# Designing a nanobody against a Bradyrhizobium DUF6894 protein

A glutamate stands out on one helix of the target, a DUF6894 family protein from Bradyrhizobium. Flanked by hydrophobic side chains, it meets both a lysine and a tyrosine of the starting nanobody.

Target sequence: MLLCTYSISDLTEFESDLAPIILDRDEAQEFASVLAQEILAEMPELICKGMCIVVYDEDGNAIAHAPLGAWQ

Starting nanobody: QVQLVESGGGSVQPGESLRLSCQASGRNVFIAMMAWYRQAPGKQRELVARIWKGGTINYGDSAWGRFTISRDNTRNTVYLQMTSLNVEDTAVYYCNGLAVSYDPPPTLGLYWGRGTQVTVSS

Here is the predicted structure of the unmutated complex.
Amino acid sequence: MLLCTYSISDLTEFESDLAPIILDRDEAQEFASVLAQEILAEMPELICKGMCIVVYDEDGNAIAHAPLGAWQ
Amino acid sequence: QVQLVESGGGSVQPGESLRLSCQASGRNVFIAMMAWYRQAPGKQRELVARIWKGGTINYGDSAWGRFTISRDNTRNTVYLQMTSLNVEDTAVYYCNGLAVSYDPPPTLGLYWGRGTQVTVSS
Repeated sequence: MLLCTYSISDLTEFESDLAPIILDRDEAQEFASVLAQEILAEMPELICKGMCIVVYDEDGNAIAHAPLGAWQ
Repeated sequence: QVQLVESGGGSVQPGESLRLSCQASGRNVFIAMMAWYRQAPGKQRELVARIWKGGTINYGDSAWGRFTISRDNTRNTVYLQMTSLNVEDTAVYYCNGLAVSYDPPPTLGLYWGRGTQVTVSS
């Protein structure tokens, strides 16, 4: 289990405040993907806005990301 | 700005069942994920179960097929049905919720309830 943080970001100038979560390293990509899917289902206007969910490890390294979009 | 209120805790004997409830409330947000964590004295807080608004579920090791999480999206309420309880399940159980704002750009917040005590003793 890692103490991770996650945010929503356009990977350039915008990134939301980081929120903490405890995840296994191998859960990080699923967490990001499901969160992105849940946001897009509720707020479909965010499709193709260049937004991603990013998960970081304790050292600040990005360990997962998932686009708010059509990619799998 | 988001409140989570747990209920349903209490004292039971080994082998019995309990159902925990947690209701989330907040303005201008949706609750993307709700979860139950627990913390026994002297132990770290651990995931029991997580359920997403769309229905995806993750169980922690402590559930061992004995616990079932479910969610009523219209009431923003999550339930934990606990069966075959034993002494090792004695802990404070905490509700956890991930809120996403409708304000552009969206923001993410993780919130905790105050916890509800579950005690299993003979």

None of these binders has been made or assayed, so all structures and outcomes are computed. Numbering is sequential along each chain, with no antibody scheme. Mutations are always in the nanobody, and each mutant is compared with the parent sequence, the best design up to that point.

## 1. What happens with valine in place of both Phe30 and Leu98?

Prediction: The mutant ranks far lower and has no reliable docked position. In the parent, Phe30 of CDR1 covers target Glu38, Ile39, Glu42 and Met43, while Leu98 of CDR3 touches Tyr6, Phe31 and Leu35. Shrinking both may remove too much packing, though neither can be blamed individually.

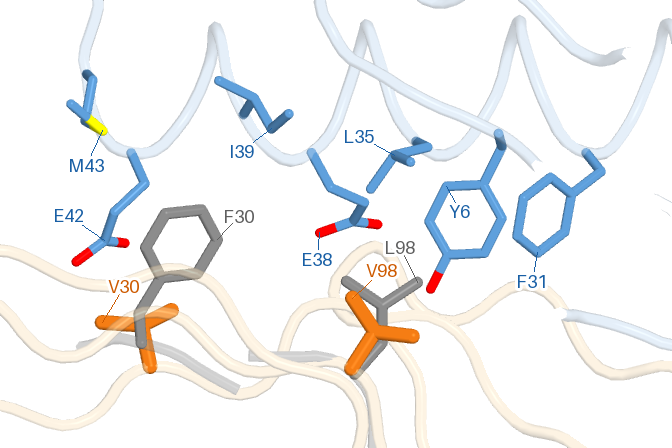
Valines at 30 and 98, overlaid on the parent pose near target Tyr6, Phe31, Ile39 and Glu42, with old side chains gray, new ones orange and target residues blue. Here and below, any dashes link polar atoms that lie close in one sampled model; a bond that most other predictions lack is treated as absent in the text.

## 2. What does lysine in place of Gly54 do?

Prediction: It is predicted to weaken binding sharply. The backbone of this CDR2 glycine hydrogen-bonds to target Glu38. A positive charge might seem suitable there, but no trustworthy complex emerges, leaving the loss unexplained.

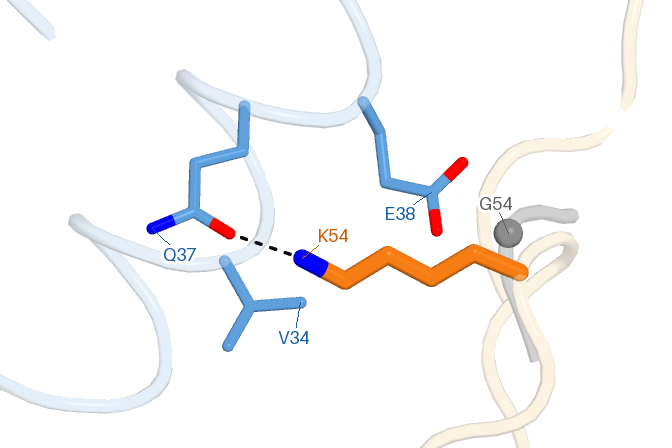
Lysine in place of Gly54, near target Val34, Gln37 and Glu38.

## 3. What about asparagine in place of Phe30 and threonine in place of Gly54?

Prediction: The pair is computed to be highly unfavorable, and its placement is uncertain. Polar asparagine is probably a poor substitute for a ring lying on target Ile39 and Met43, but threonine could also disturb the bond to Glu38.

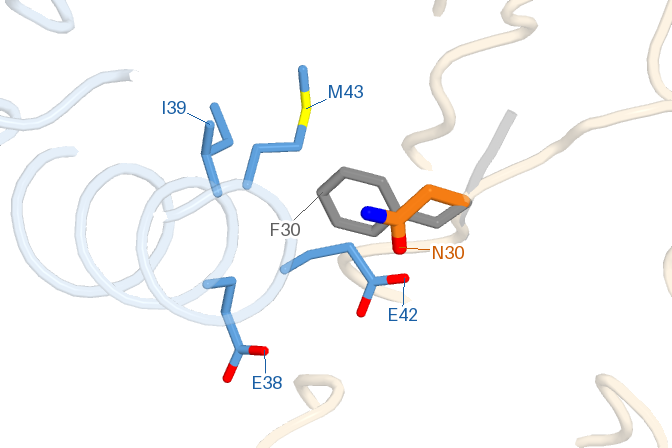
Asparagine in place of Phe30, overlaid on the parent pose beside target Glu38, Ile39, Glu42 and Met43.

## 4. How does serine in place of Leu110 fare?

Prediction: It is predicted to strengthen binding and is carried forward. The CDR3 leucine only grazes target Tyr6, Pro20 and Ile21. Serine rests against Pro20 and hydrogen-bonds to its backbone, suggesting that this strand offers more to a small polar group than to hydrophobic bulk.

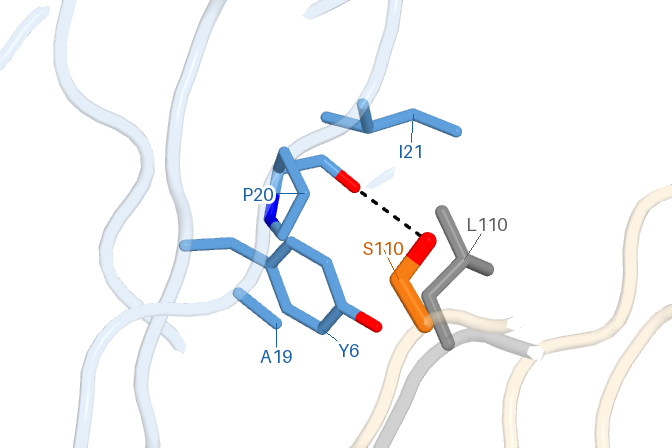
Serine in place of Leu110, beside target Tyr6, Ala19, Pro20 and Ile21.

## 5. What follows from histidine in place of Asn96 and tryptophan in place of Tyr102?

Prediction: This CDR3 mutant ranks lower. Histidine, like asparagine, scarcely reaches target Ile21. Tryptophan still lies against Glu42 and Met43 but loses tyrosine's hydrogen bond to Glu42, a possible cost that cannot be separated from the histidine's effect.

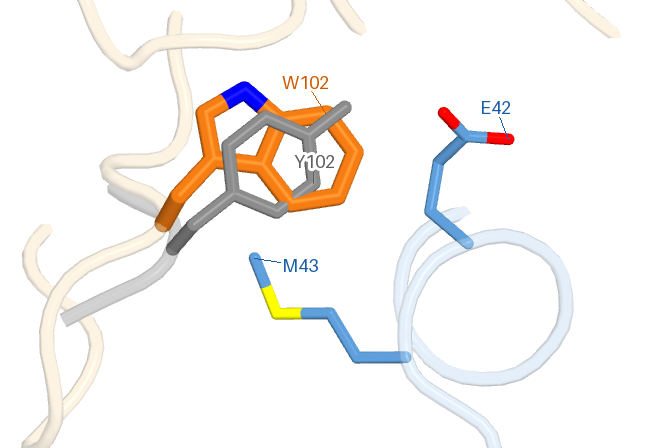
Tryptophan in place of Tyr102, with target Glu42 and Met43.

## 6. What about phenylalanine in place of Trp52 and isoleucine in place of Leu108?

Prediction: The mutant is predicted to bind more weakly. In CDR2, the smaller ring keeps tryptophan's contacts with target Phe31, Val34, Leu35 and Glu38. In CDR3, isoleucine holds target Tyr6 and Ile8 but loses Ser7, and binder Phe30 leaves target Met43. Looser packing is a plausible cause.

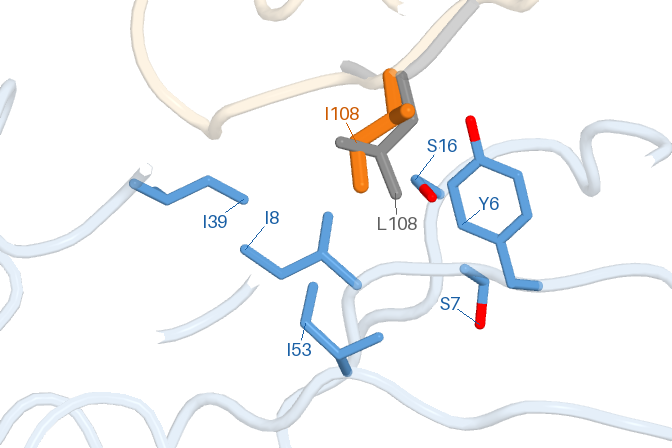
Isoleucine in place of Leu108, near target Tyr6, Ser7 and Ile8.

## 7. What comes of valine in place of Leu98 and aspartate in place of Gly109?

Prediction: The pair is computed to be favorable and joins the parent sequence. Valine retains leucine's contacts with target Tyr6 and Phe31. Where glycine only brushes Tyr6 and Ala19, the aspartate's backbone hydrogen-bonds to Tyr6, and binder Ser110 also gains a bond to that tyrosine. These bonds may explain the gain. Since valine is acceptable here, suspicion in the first mutant shifts toward the loss of Phe30.

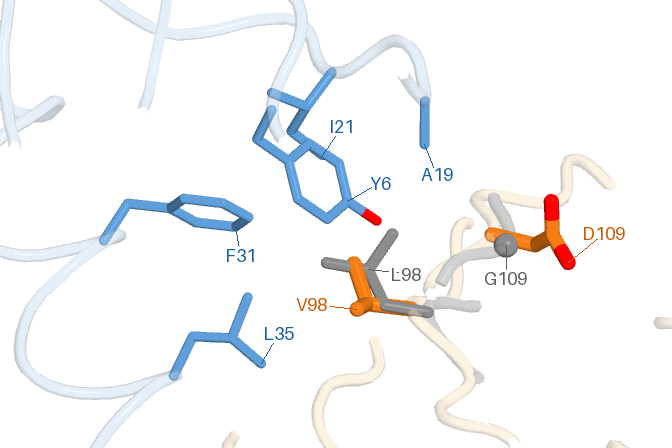
Valine at 98 and aspartate at 109, near target Tyr6, Ala19, Phe31 and Leu35.

## 8. What happens with glutamate in place of Gly54 and tyrosine in place of Asn96?

Prediction: The rank is essentially unchanged, and the parent stays. Glutamate keeps the backbone bond to target Glu38 and packs against it, but brings like charges together. Tyrosine improves on asparagine's faint contact with target Ile21 and bonds to the Pro20 backbone, while binder Asp109 loses its bond to Tyr6. Gains and losses may cancel, and position 54 evidently has room for a side chain.

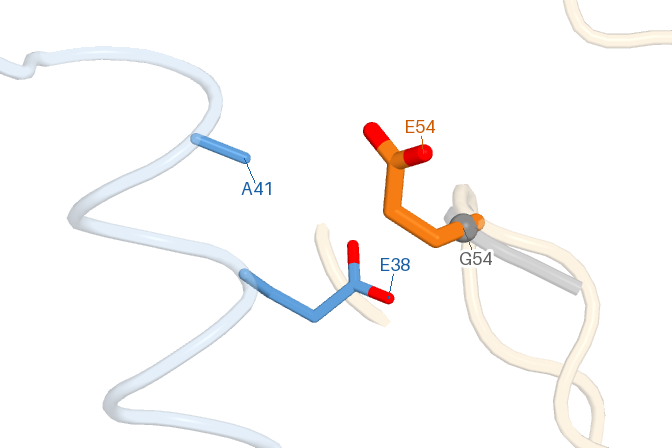
Glutamate in place of Gly54, beside target Glu38 and Ala41.

## 9. What does phenylalanine in place of both Tyr102 and Leu108 do?

Prediction: It is predicted to weaken binding. The ring at 102 newly reaches target Ile39 and Leu46, and the ring at 108 adds Leu35, Ile39 and Ile53. However, the hydrogen bond to Glu42 disappears, as do those from binder Asp109 and Ser110 to target Tyr6. Broader hydrophobic contact apparently fails to compensate.

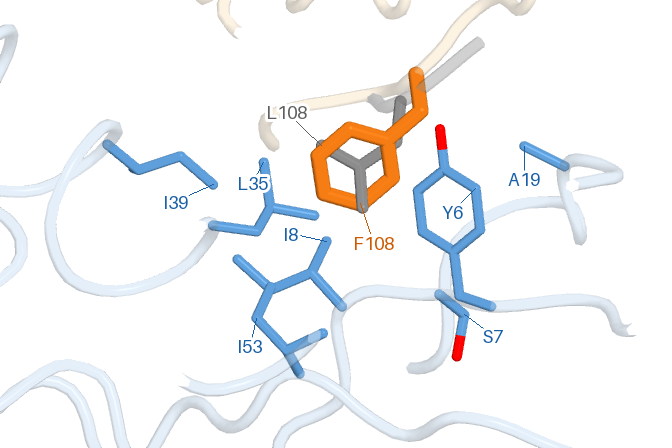
Phenylalanine in place of Leu108, among target Tyr6, Ile8, Leu35, Ile39 and Ile53.

## 10. What about arginine in place of Tyr102 and valine in place of Ser110?

Prediction: The mutant ranks far lower. Arginine forms a salt bridge with target Glu42 but gives up Met43. Valine touches target Ala19 and Pro20 yet has no hydroxyl to bond with Tyr6 or the Pro20 backbone, and binder Asp109 loses its bond too. The new charge pair seems unable to offset these losses.

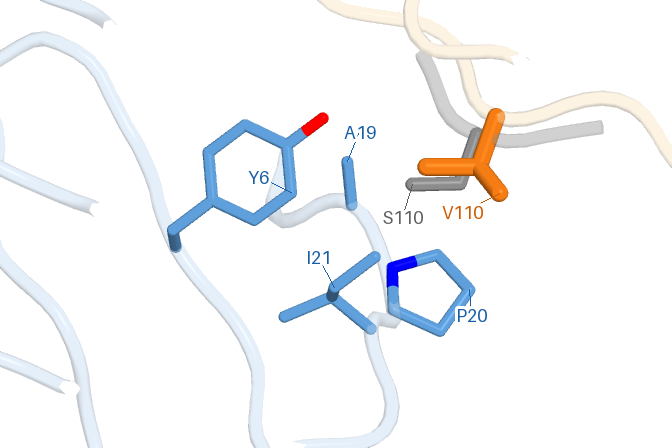
Valine in place of Ser110, near target Tyr6, Ala19, Pro20 and Ile21.

## 11. What follows from tryptophan in place of Tyr102 and proline in place of Leu108?

Prediction: The mutant ranks about level, so the parent is retained. Tryptophan keeps target Met43 but leaves Glu42, and proline keeps Tyr6 and Ile8 but leaves Ser7. New packing, including binder Lys53 against target Glu42 and binder Val98 against target Leu35, may compensate. Tyrosine's hydrogen bond thus appears dispensable in some settings.

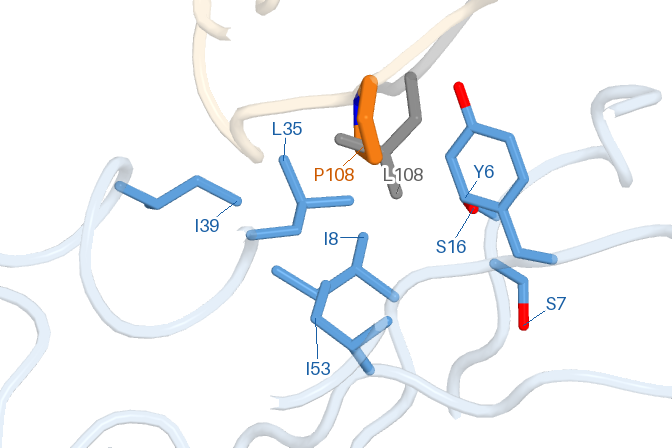
Proline in place of Leu108, near target Tyr6, Ser7 and Ile8.

## 12. What comes of glutamate in place of Pro104 and valine in place of Leu108?

Prediction: The mutant is predicted to bind more tightly and becomes the parent sequence. Position 104 makes no lasting target contact either way, and valine preserves the contacts with target Tyr6, Ser7 and Ile8. Nearby, binder Val98 reaches target Leu35, binder Thr107 meets Ser16, and binder Pro106 moves from Ile8 to Leu46. CDR3 may be settling better, through either mutation or both.

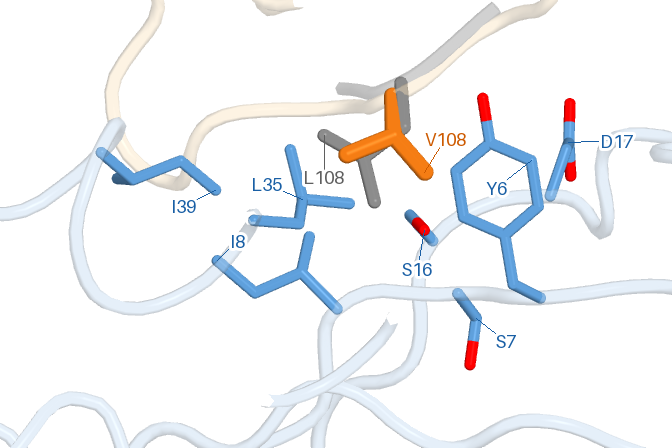
Valine in place of Leu108, near target Tyr6, Ser7, Ile8 and Ser16.

## 13. What happens with valine in place of Asn96 and phenylalanine in place of Ser110?

Prediction: The pair is computed to be strongly unfavorable. Valine loses asparagine's marginal contact with target Ile21. Phenylalanine spreads across target Ala19, Pro20 and Ile21 but makes none of serine's hydrogen bonds, which is probably the greater loss.

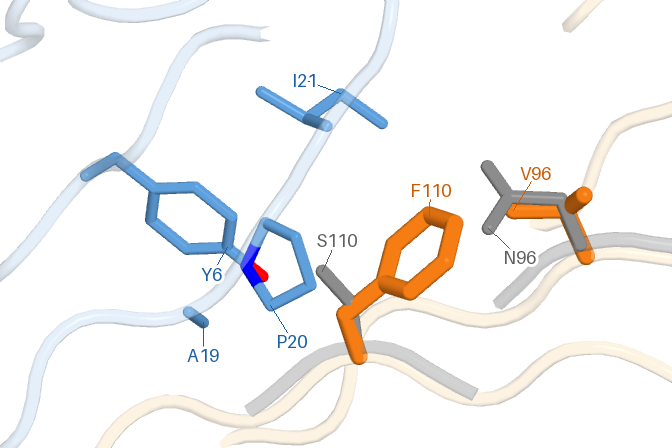
Valine at 96 and phenylalanine at 110, near target Tyr6, Ala19, Pro20 and Ile21.

## 14. What does isoleucine in place of both Tyr102 and Ser110 do?

Prediction: It is predicted to weaken binding greatly. At 102, isoleucine keeps only target Met43. At 110, it lies on Pro20 and Ile21 without hydrogen bonding. Every hydrophobic replacement of Ser110 accompanies a large drop, which implicates the hydroxyl, although each comes with another mutation.

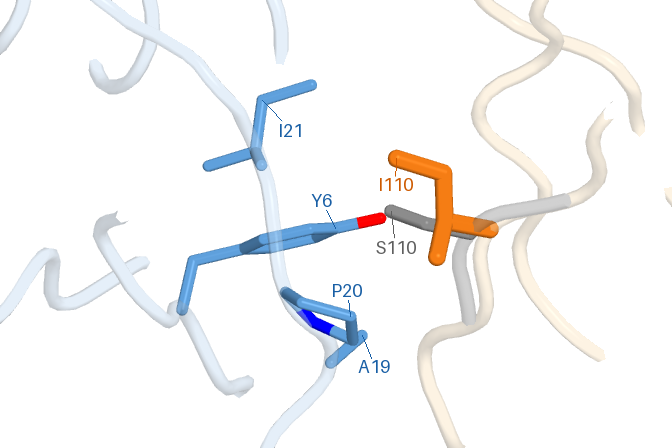
Isoleucine in place of Ser110, near target Tyr6, Ala19, Pro20 and Ile21.

## 15. What about leucine in place of Val98 and serine in place of Thr107?

Prediction: The mutant ranks lower. Although longer, leucine misses target Leu35 while keeping Tyr6 and Phe31. Serine lacks threonine's methyl group and only skims target Ser16 and Ile8. Either loss of packing could be responsible.

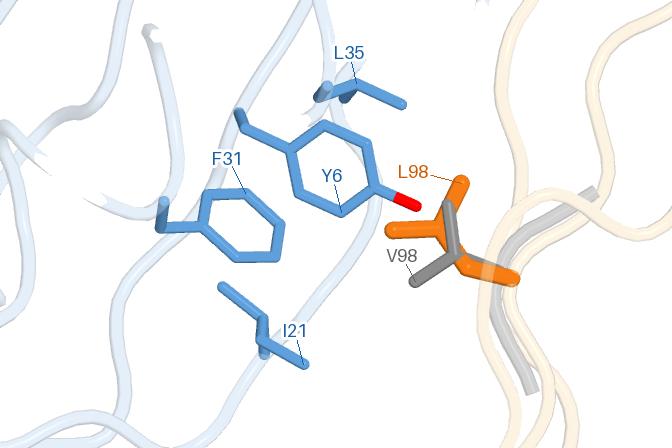
Leucine in place of Val98, near target Tyr6, Phe31 and Leu35.

## 16. What follows from leucine in place of Phe30 and tyrosine in place of Arg50?

Prediction: The mutant is predicted to bind more weakly. Leucine keeps target Glu42 and picks up Met43 but loses Glu38 and Ile39. In CDR2, tyrosine replaces arginine's salt bridge to target Glu27 with glancing contacts on Glu27 and Glu30. Both changes plausibly loosen the hold on the acidic helix.

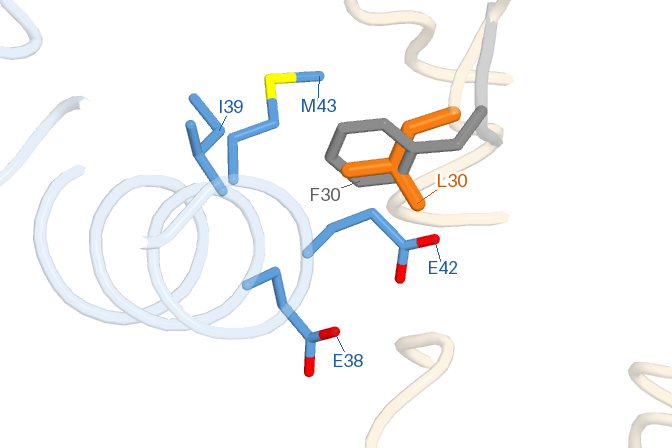
Leucine in place of Phe30, beside target Glu38, Ile39, Glu42 and Met43.

## 17. How does isoleucine in place of Asp109 fare?

Prediction: It is computed to be unfavorable. The backbone bond to target Tyr6 survives, so the contacts do not explain the drop. Aspartate may better suit the loop's shape or its exposure to water.

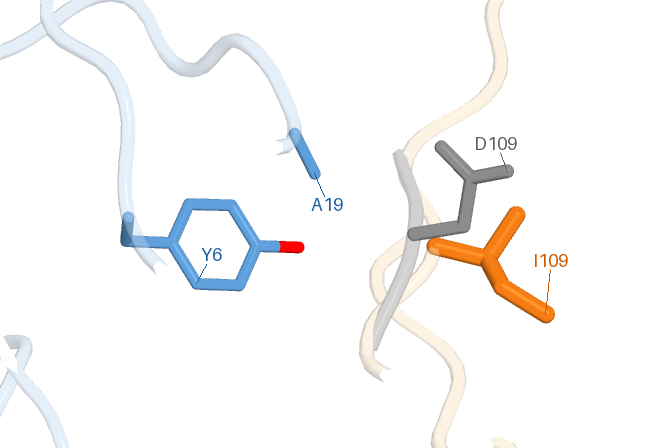
Isoleucine in place of Asp109, beside target Tyr6 and Ala19.

## What does this target want from a binder?

Mutant 12 is the best overall, ranking far above the start with a confidently modelled interface. Its changes, Val98, Glu104, Val108, Asp109 and Ser110, all lie in CDR3.

Final nanobody: QVQLVESGGGSVQPGESLRLSCQASGRNVFIAMMAWYRQAPGKQRELVARIWKGGTINYGDSAWGRFTISRDNTRNTVYLQMTSLNVEDTAVYYCNGVAVSYDEPPTVDSYWGRGTQVTVSS

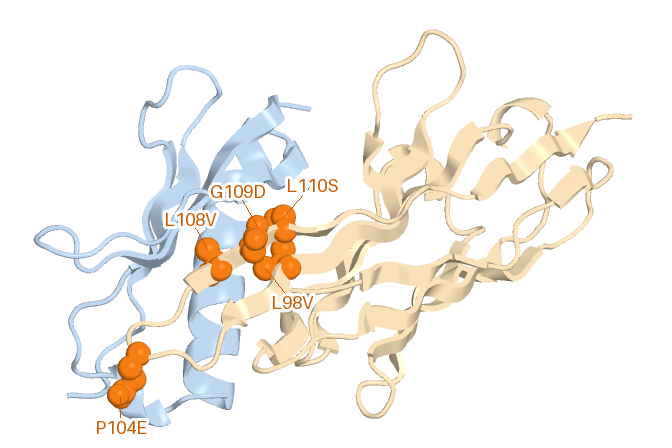
The final complex, with the target pale blue, the nanobody pale orange and side chains that differ from the start as orange spheres.

Along the target's helix, the predictions favor aromatic binder residues at 30, 52 and 102, covering the surface from target Phe31 to Met43. Binder Arg50 and Lys53 pair with target Glu27 and Glu42, and the backbone of binder Gly54 bonds to Glu38.

Near target Tyr6, they favor compact valines at binder positions 98 and 108, aspartate at 109, and serine at 110 to hydrogen-bond with Tyr6 and the Pro20 backbone. Only the preferences at 109 and 110, and glycine over lysine at 54, rest on single mutations.

The predictions discourage lysine at 54, smaller residues at 30, and hydrophobic residues at 109 or 110, where serine's hydrogen bonds appear to be worth more than extra packing.